# Side-chain choices in a minibinder for a Streptomyces N-acetyltransferase

The target was an N-acetyltransferase from Streptomyces.

Target sequence: MKFRRRPPPCPQAVTYRCAPATVAAGCQVITLLDGDGRNIGHLAFRMCHPCATAHVDTIAIAGPWQRMGLGREALHRATDPWPGYAWTTSRQSADGRKFFAVMAEETGMDFVPGAAGCPHITAPPRGFGPGGALL

Starting binder sequence: SLKEIAEELIKDVAEYIATRSPLAVKLMEGVKKSFEKVMNSPDNIFIVLNMIKNQIKKVKNKDPEVAKRVEEMLEEYKKKAEEAQ

Modelled complex:
Amino acid sequence: MKFRRRPPPCPQAVTYRCAPATVAAGCQVITLLDGDGRNIGHLAFRMCHPCATAHVDTIAIAGPWQRMGLGREALHRATDPWPGYAWTTSRQSADGRKFFAVMAEETGMDFVPGAAGCPHITAPPRGFGPGGALL
Amino acid sequence: SLKEIAEELIKDVAEYIATRSPLAVKLMEGVKKSFEKVMNSPDNIFIVLNMIKNQIKKVKNKDPEVAKRVEEMLEEYKKKAEEAQ
């Protein structure tokens, strides 16, 4: 019986699976999958179309996959369909602040950390703070 | 209709900014693209009002007179839309 070697991370093999919200202004998730279908990260966000606002709840990329542009690609997939919308984020870690500063310059969006830009986007569920997961 | 009011708003803002603020012109391209996806929504004008409001904040530091005039136009169109409901 031969054992299987894990291939090195290959960003070109990553797929982005989008799960839409089930309720208005509800959570949407982009799941990142490697070539074997393993979950290597996600971007969770909410969007309020009446207010033209959106809010990043979490962005988390598995350690071996970090710094390969995957968070950048996931965020573009969330933001590009609605270029006129205003974006906020949950609390940003130090790495998150660097990431969102680059993304703000790249997209022209502000990605303001803190409360969502409208009341229809409610606070994240209790539990782990989203800030520890943001890149 | 509320769609017609939204189209008039976009047109009027675009005409006003065209020779006055290259930054505002660039930002309005995103608004126009997003409008194509929401134009048949019953709330289309309010979505457009909020999109322009959100984008024009980015103009305030560079072109404050343009931002002020566009904000006044947003208030005028908001009243028009509320009366048309």

All structures and binding effects here were computed rather than measured, and may be mistaken.

## The target's Gly84 loop and its surroundings

With phenylalanine in place of Met51, the binder was predicted to perform far worse than the starting design. The methionine, on the binder's third helix, had rested against target Ala52, Gly84 and Tyr85, whereas the variant could not be placed reliably on the target. A flexible chain probably fitted among these residues in a way that a rigid ring could not.

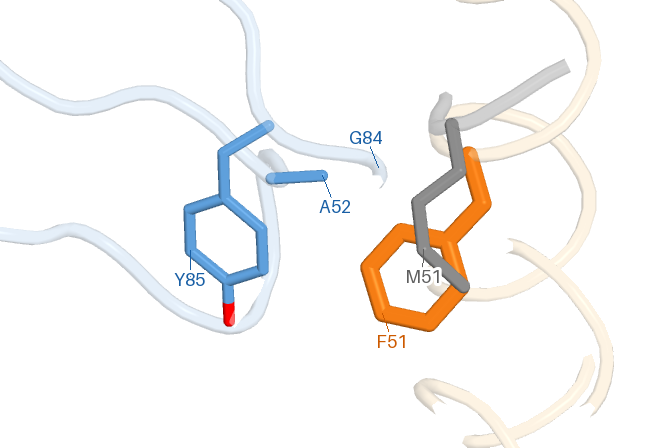
Phenylalanine (orange) in place of binder Met51 (gray), with target Ala52, Gly84 and Tyr85 in blue. The close-ups each come from a single predicted structure, whose polar contacts are dashed; only those that persist from model to model count as bonds in the text.

In silico, asparagine in place of Ser34 lowered affinity sharply. This serine, on the binder's second helix, had formed a hydrogen bond to the backbone of target Gly84. Asparagine can also form such bonds, yet no dependable complex emerged, suggesting that its extra bulk was the obstacle.

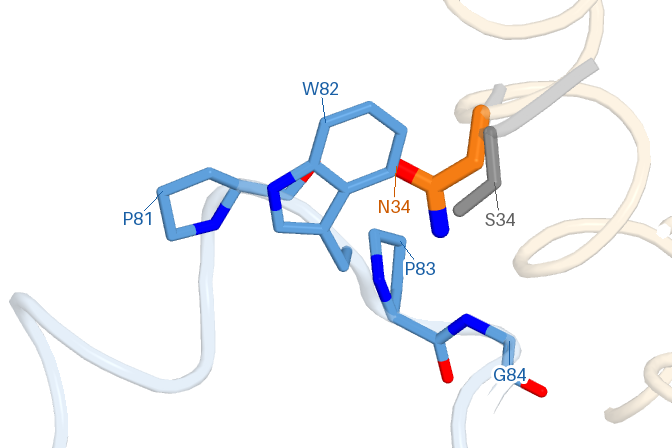
Asparagine in place of binder Ser34, overlaid on the earlier design's pose beside target Pro81 to Gly84.

The next variant carried threonine in place of Val38, and its predicted binding was weaker than that of the best design so far. The valine had lain against target Trp82; the variant's position was uncertain. Threonine has nearly the same shape but exchanges a methyl for a hydroxyl, so the tryptophan appeared to prefer a nonpolar neighbor.

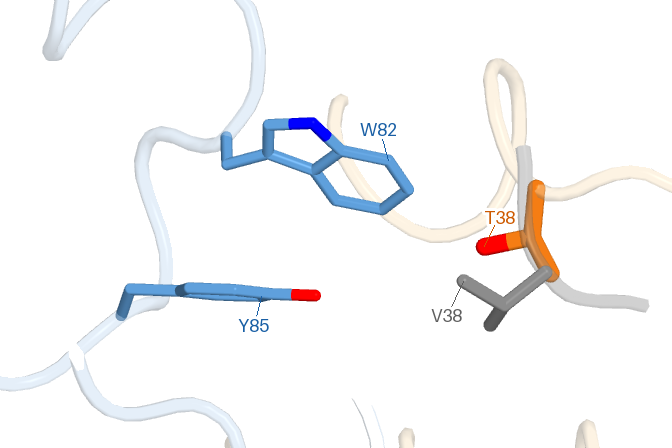
Threonine in place of binder Val38, with target Trp82 and Tyr85.

For tryptophan in place of Lys33, the computed change in binding was a large decrease. The lysine had leaned on target Pro83, and the variant gave no trustworthy arrangement to compare. A broad indole may have been unable to follow the loop as a slender lysine did.

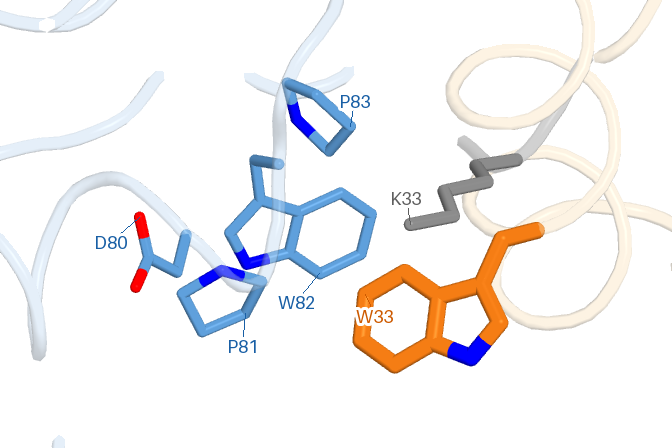
Tryptophan in place of binder Lys33, with target Asp80 to Pro83.

With glutamate in place of Lys58, the binder was predicted to perform about like the best design so far. The lysine's hydrogen bond to the backbone of target Gly108 disappeared, and the new negative charge sat near target Asp110. Both changes looked unfavorable, so the contacts did not explain the tolerance. The mutation was not kept.

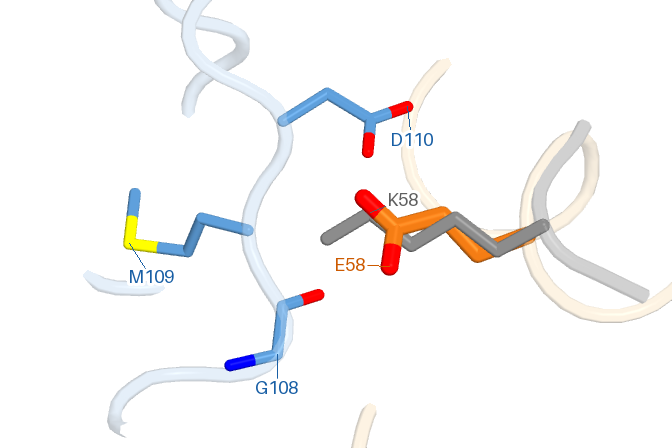
Glutamate in place of binder Lys58, with target Gly108, Met109 and Asp110.

Modelled affinity fell steeply with glutamine in place of Ser34. The serine's bond to target Gly84 gave way to an unresolved binding mode. As with asparagine, an amide was probably too large to sit so near the target backbone.

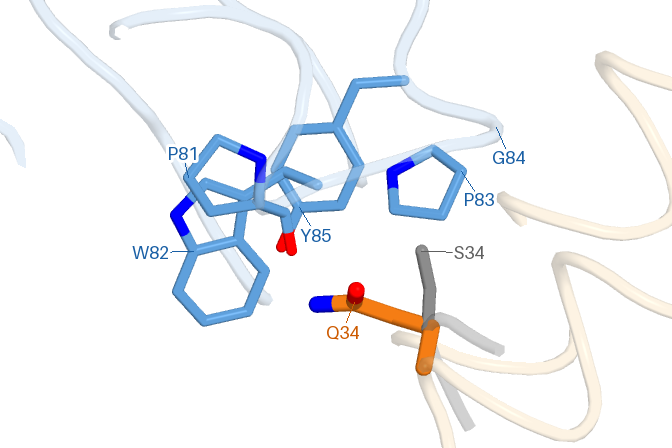
Glutamine in place of binder Ser34, with target Pro81 to Tyr85.

Another variant had phenylalanine in place of Gly30, and its predicted binding was far weaker than that of the best design so far. The glycine, on the binder's second helix, had only grazed target Pro83 and Gly84. With the ring added, the binder found no convincing position, perhaps because the absence of a side chain had let the helix approach the loop.

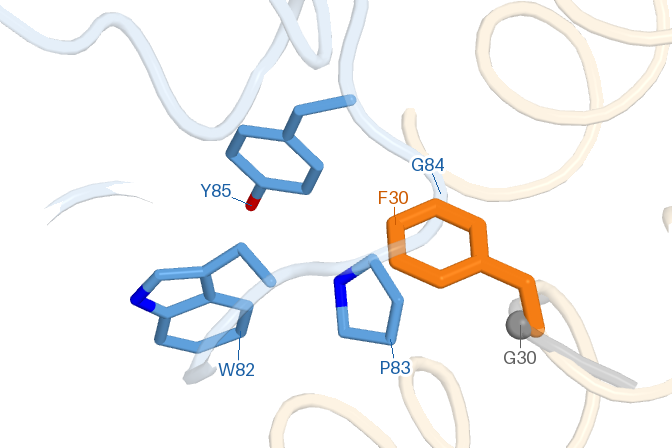
Phenylalanine in place of binder Gly30, overlaid on the earlier design's pose beside target Trp82 to Tyr85.

For tyrosine in place of Gly30, the predicted effect was a decrease in binding. The light contact with target Pro83 and Gly84 was again replaced by an uncertain complex, consistent with crowding. Why tyrosine cost less than phenylalanine was unclear.

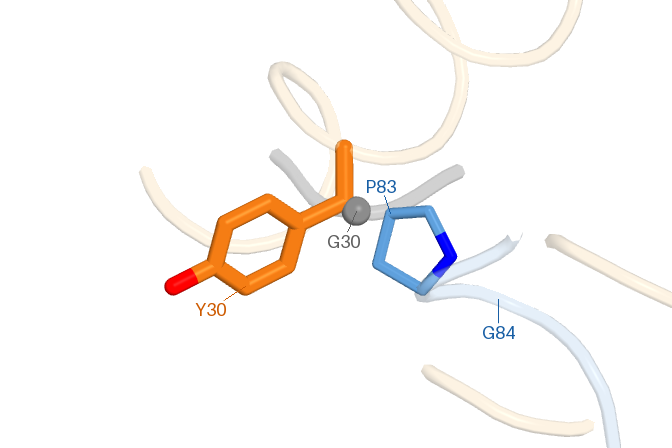
Tyrosine in place of binder Gly30, with target Pro83 and Gly84.

## The binder's third helix along target His49 to Ala52

With arginine in place of Asn54, the binder was predicted to fall far short of the best design so far, still the starting sequence. The asparagine had hydrogen-bonded to the backbone of target Ala52 and touched target Ala86, both in strands. The variant had no reliable placement; arginine's long, charged side chain plausibly overshot a site suited to a short amide.

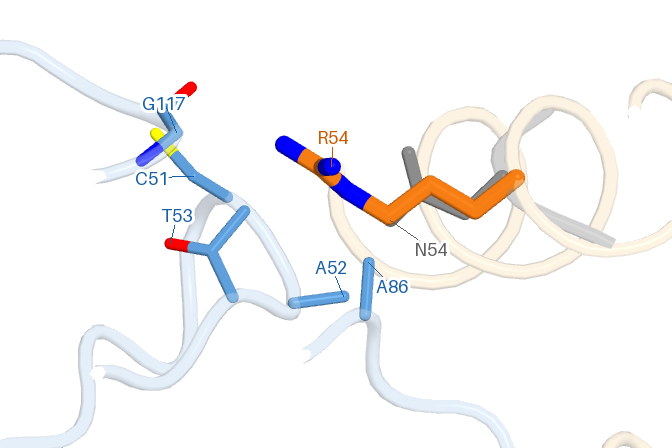
Arginine in place of binder Asn54, overlaid on the earlier design's pose beside target Cys51, Ala52, Thr53 and Ala86.

In silico, leucine in place of Asn50 greatly reduced affinity. The asparagine had bonded to the backbone of target Pro50 while resting on target Cys51. Leucine is similar in size, but its side chain cannot form hydrogen bonds. Losing that bond was a likely cause, although the new contacts could not be established.

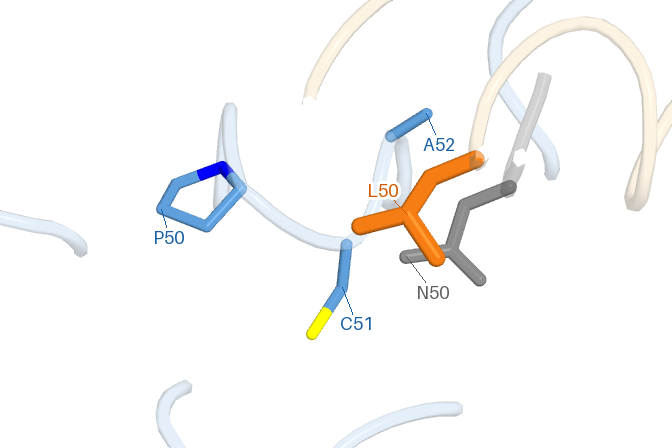
Leucine in place of binder Asn50, with target Pro50, Cys51 and Ala52.

The following variant carried phenylalanine in place of Ile47, and its computed binding was much weaker than that of the best design so far. The isoleucine had nestled against target His49 and Pro50, and the variant yielded no credible complex. Hydrophobic character alone was apparently insufficient here.

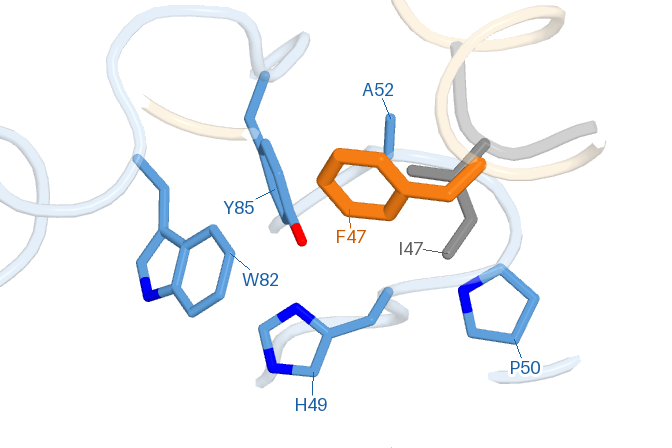
Phenylalanine in place of binder Ile47, with target His49, Pro50, Ala52, Trp82 and Tyr85.

For histidine in place of Ile47, the modelled change in binding was a decrease. The structure was too uncertain to show what became of the packing against target His49 and Pro50. Histidine cost less than phenylalanine, but neither flat ring seemed to reproduce the fit of a branched aliphatic chain.

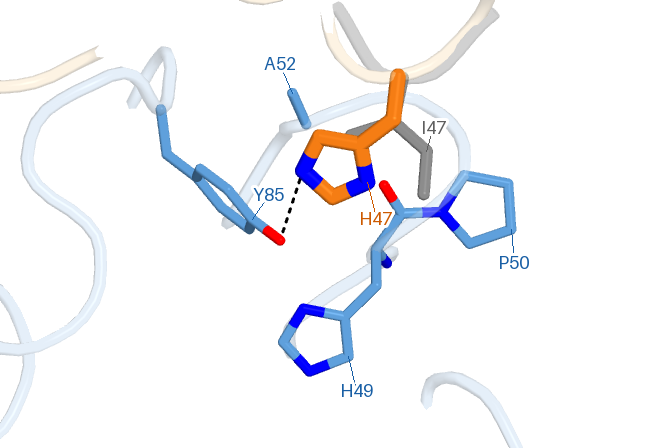
Histidine in place of binder Ile47, with target His49, Pro50, Ala52 and Tyr85.

## The rim of the interface and the helix behind it

With glutamine in place of Phe46, the binder was predicted to outperform the best design so far by a wide margin. Both side chains merely brushed target Pro50, so direct contacts did not account for the gain. A polar residue may have suited this peripheral position on the binder's third helix better than an aromatic one. The mutation was carried forward.

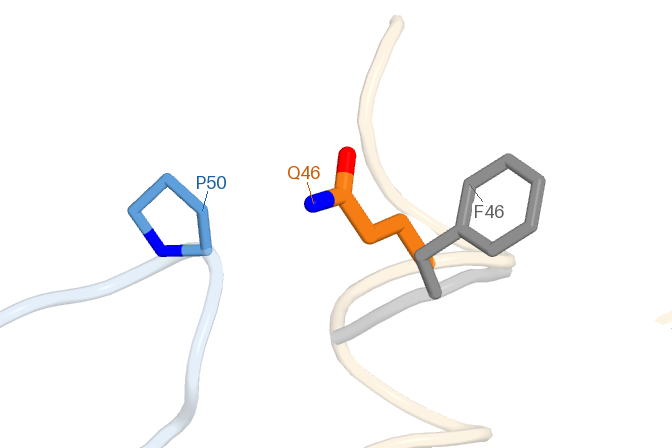
Glutamine in place of binder Phe46, with target Pro50.

Computed affinity rose with valine in place of Ile17. This position lay on the binder's first helix, and neither residue made a lasting contact with the target. Removing a methylene may have adjusted the binder's own packing, though the contacts offered no explanation. Val17 joined Gln46 in the best design so far.

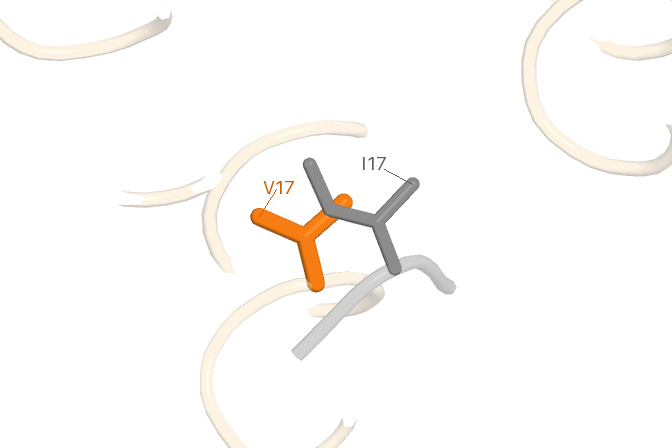
Valine in place of binder Ile17, with no target residue near enough to be drawn.

## The contact face of the binder's second and third helices

The next variant had arginine in place of Ser34, and its predicted binding was far weaker than that of the best design so far. Where serine had bonded to the backbone of target Gly84, arginine left the complex poorly defined. Asparagine, glutamine and arginine can all donate hydrogen bonds, so their shared penalty pointed to a lack of room.

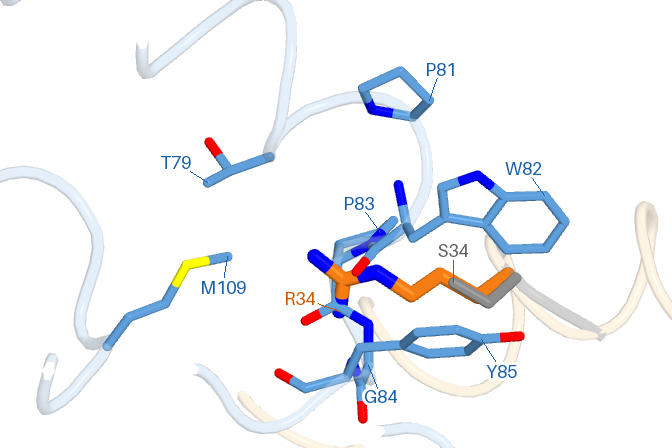
Arginine in place of binder Ser34, overlaid on the earlier design's pose beside target Thr79, Pro81 to Tyr85 and Met109.

For valine in place of Ile47, the predicted change in binding was a large decrease. Isoleucine had packed against target His49 and Pro50, whereas valine only skimmed these and target Ala52 and Tyr85. A new contact between binder Lys58 and target Asp110 did not compensate. Together with the ring variants, this suggested that both the reach and the shape of isoleucine mattered.

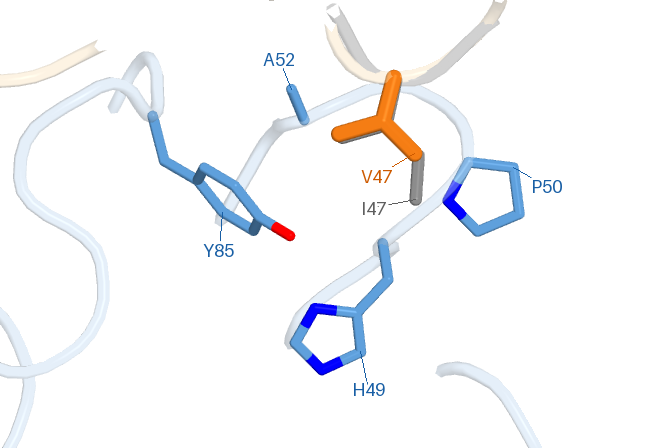
Valine in place of binder Ile47, with target His49, Pro50, Ala52 and Tyr85.

With histidine in place of Gln55, the binder was expected to perform far below the best design so far. Histidine kept the hydrogen bond to the backbone of target Gly84, but its packing shifted from that glycine to target Ala86. Binder Lys58 also gained a salt bridge to target Asp110. These contacts did not readily explain so large a loss, although glutamine's fit against the glycine may have been important.

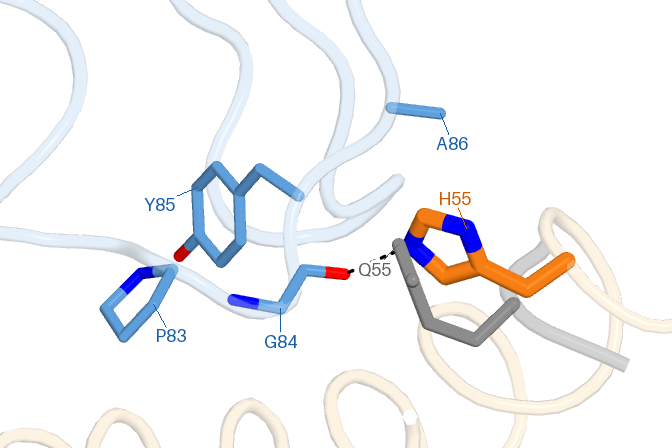
Histidine in place of binder Gln55, with target Pro83 to Ala86.

In silico, glutamate in place of Gly30 cut affinity severely. The glycine had sat just within reach of target Pro83 and Gly84, and the variant could not be positioned with confidence. A flexible, charged side chain had now fared poorly alongside the aromatic ones, supporting the inference that space was limited.

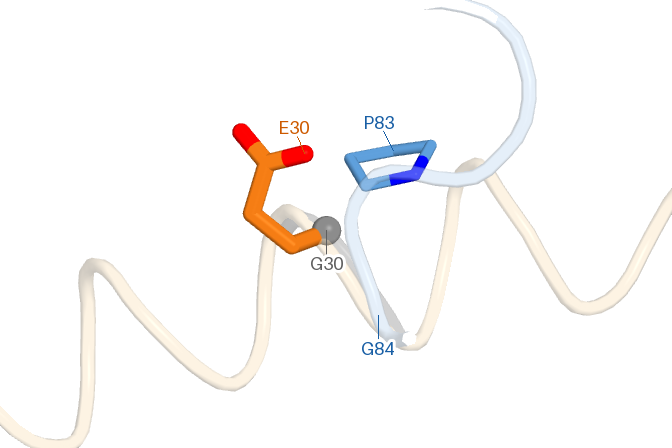
Glutamate in place of binder Gly30, overlaid on the earlier design's pose beside target Pro83 and Gly84.

Another variant carried histidine in place of Lys37, and its predicted binding was far stronger than that of the best design so far. The lysine had hydrogen-bonded to the backbone of target Pro81 and lain against target Trp82; histidine gave up the bond and packed against both residues.

Neighbors on the second helix changed too. Binder Gly30 gained a backbone-to-backbone hydrogen bond with target Gly84, binder Lys33 bonded to the backbone of target Asp80, and binder Ser34 met target Trp82. On the third helix, binder Lys58 lost its bond to target Gly108. The compact ring may have suited the proline and tryptophan surfaces and let the second helix settle closer to the loop. The mutation was kept.

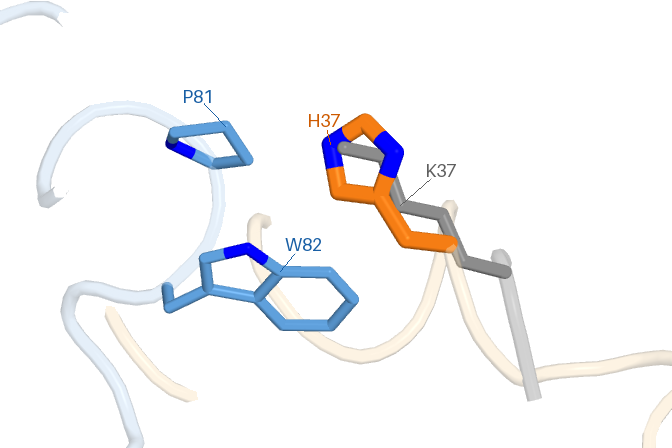
Histidine in place of binder Lys37, with target Pro81 and Trp82.

## The interface as a whole

The best design overall combined Val17, His37 and Gln46. It was predicted to bind far better than the starting design, and its interface was modelled with confidence.

Final binder sequence: SLKEIAEELIKDVAEYVATRSPLAVKLMEGVKKSFEHVMNSPDNIQIVLNMIKNQIKKVKNKDPEVAKRVEEMLEEYKKKAEEAQ

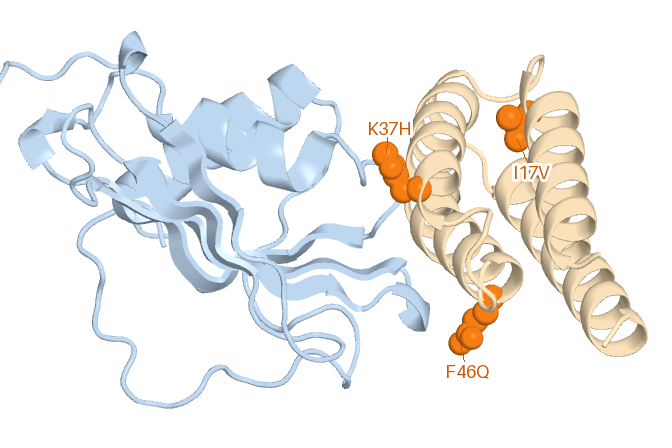
The final complex, with the target in pale blue, the binder in pale orange, and binder Val17, His37 and Gln46 as orange spheres.

The predictions favored a binder that lay close to the target and hydrogen-bonded to its backbone. Along the target loop from Pro81 to Tyr85, the binder's second helix did best with glycine at 30, a small serine at 34, a slender lysine at 33, histidine at 37 and a nonpolar valine at 38.

On the binder's third helix, they favored isoleucine at 47 against target His49 and Tyr85, and flexible methionine at 51 against target Ala52, Gly84 and Tyr85. Neutral amides supplied the bonds to the target backbone: in the final model, binder Asn50 reached target Pro50, binder Asn54 reached target Cys51, and binder Gln55 reached target Gly84 and Tyr85. Away from the center, the binder benefited from glutamine at 46 and valine at 17. Binder Lys58 ended in a salt bridge with target Asp110, although reversing its charge had earlier made little difference.

The changes to avoid, by these predictions, were added bulk at binder positions 30, 33, 34 and 54, rings at 47, 51 and 55, a shorter chain at 47, a hydroxyl at 38, and a nonpolar replacement for the amide at 50.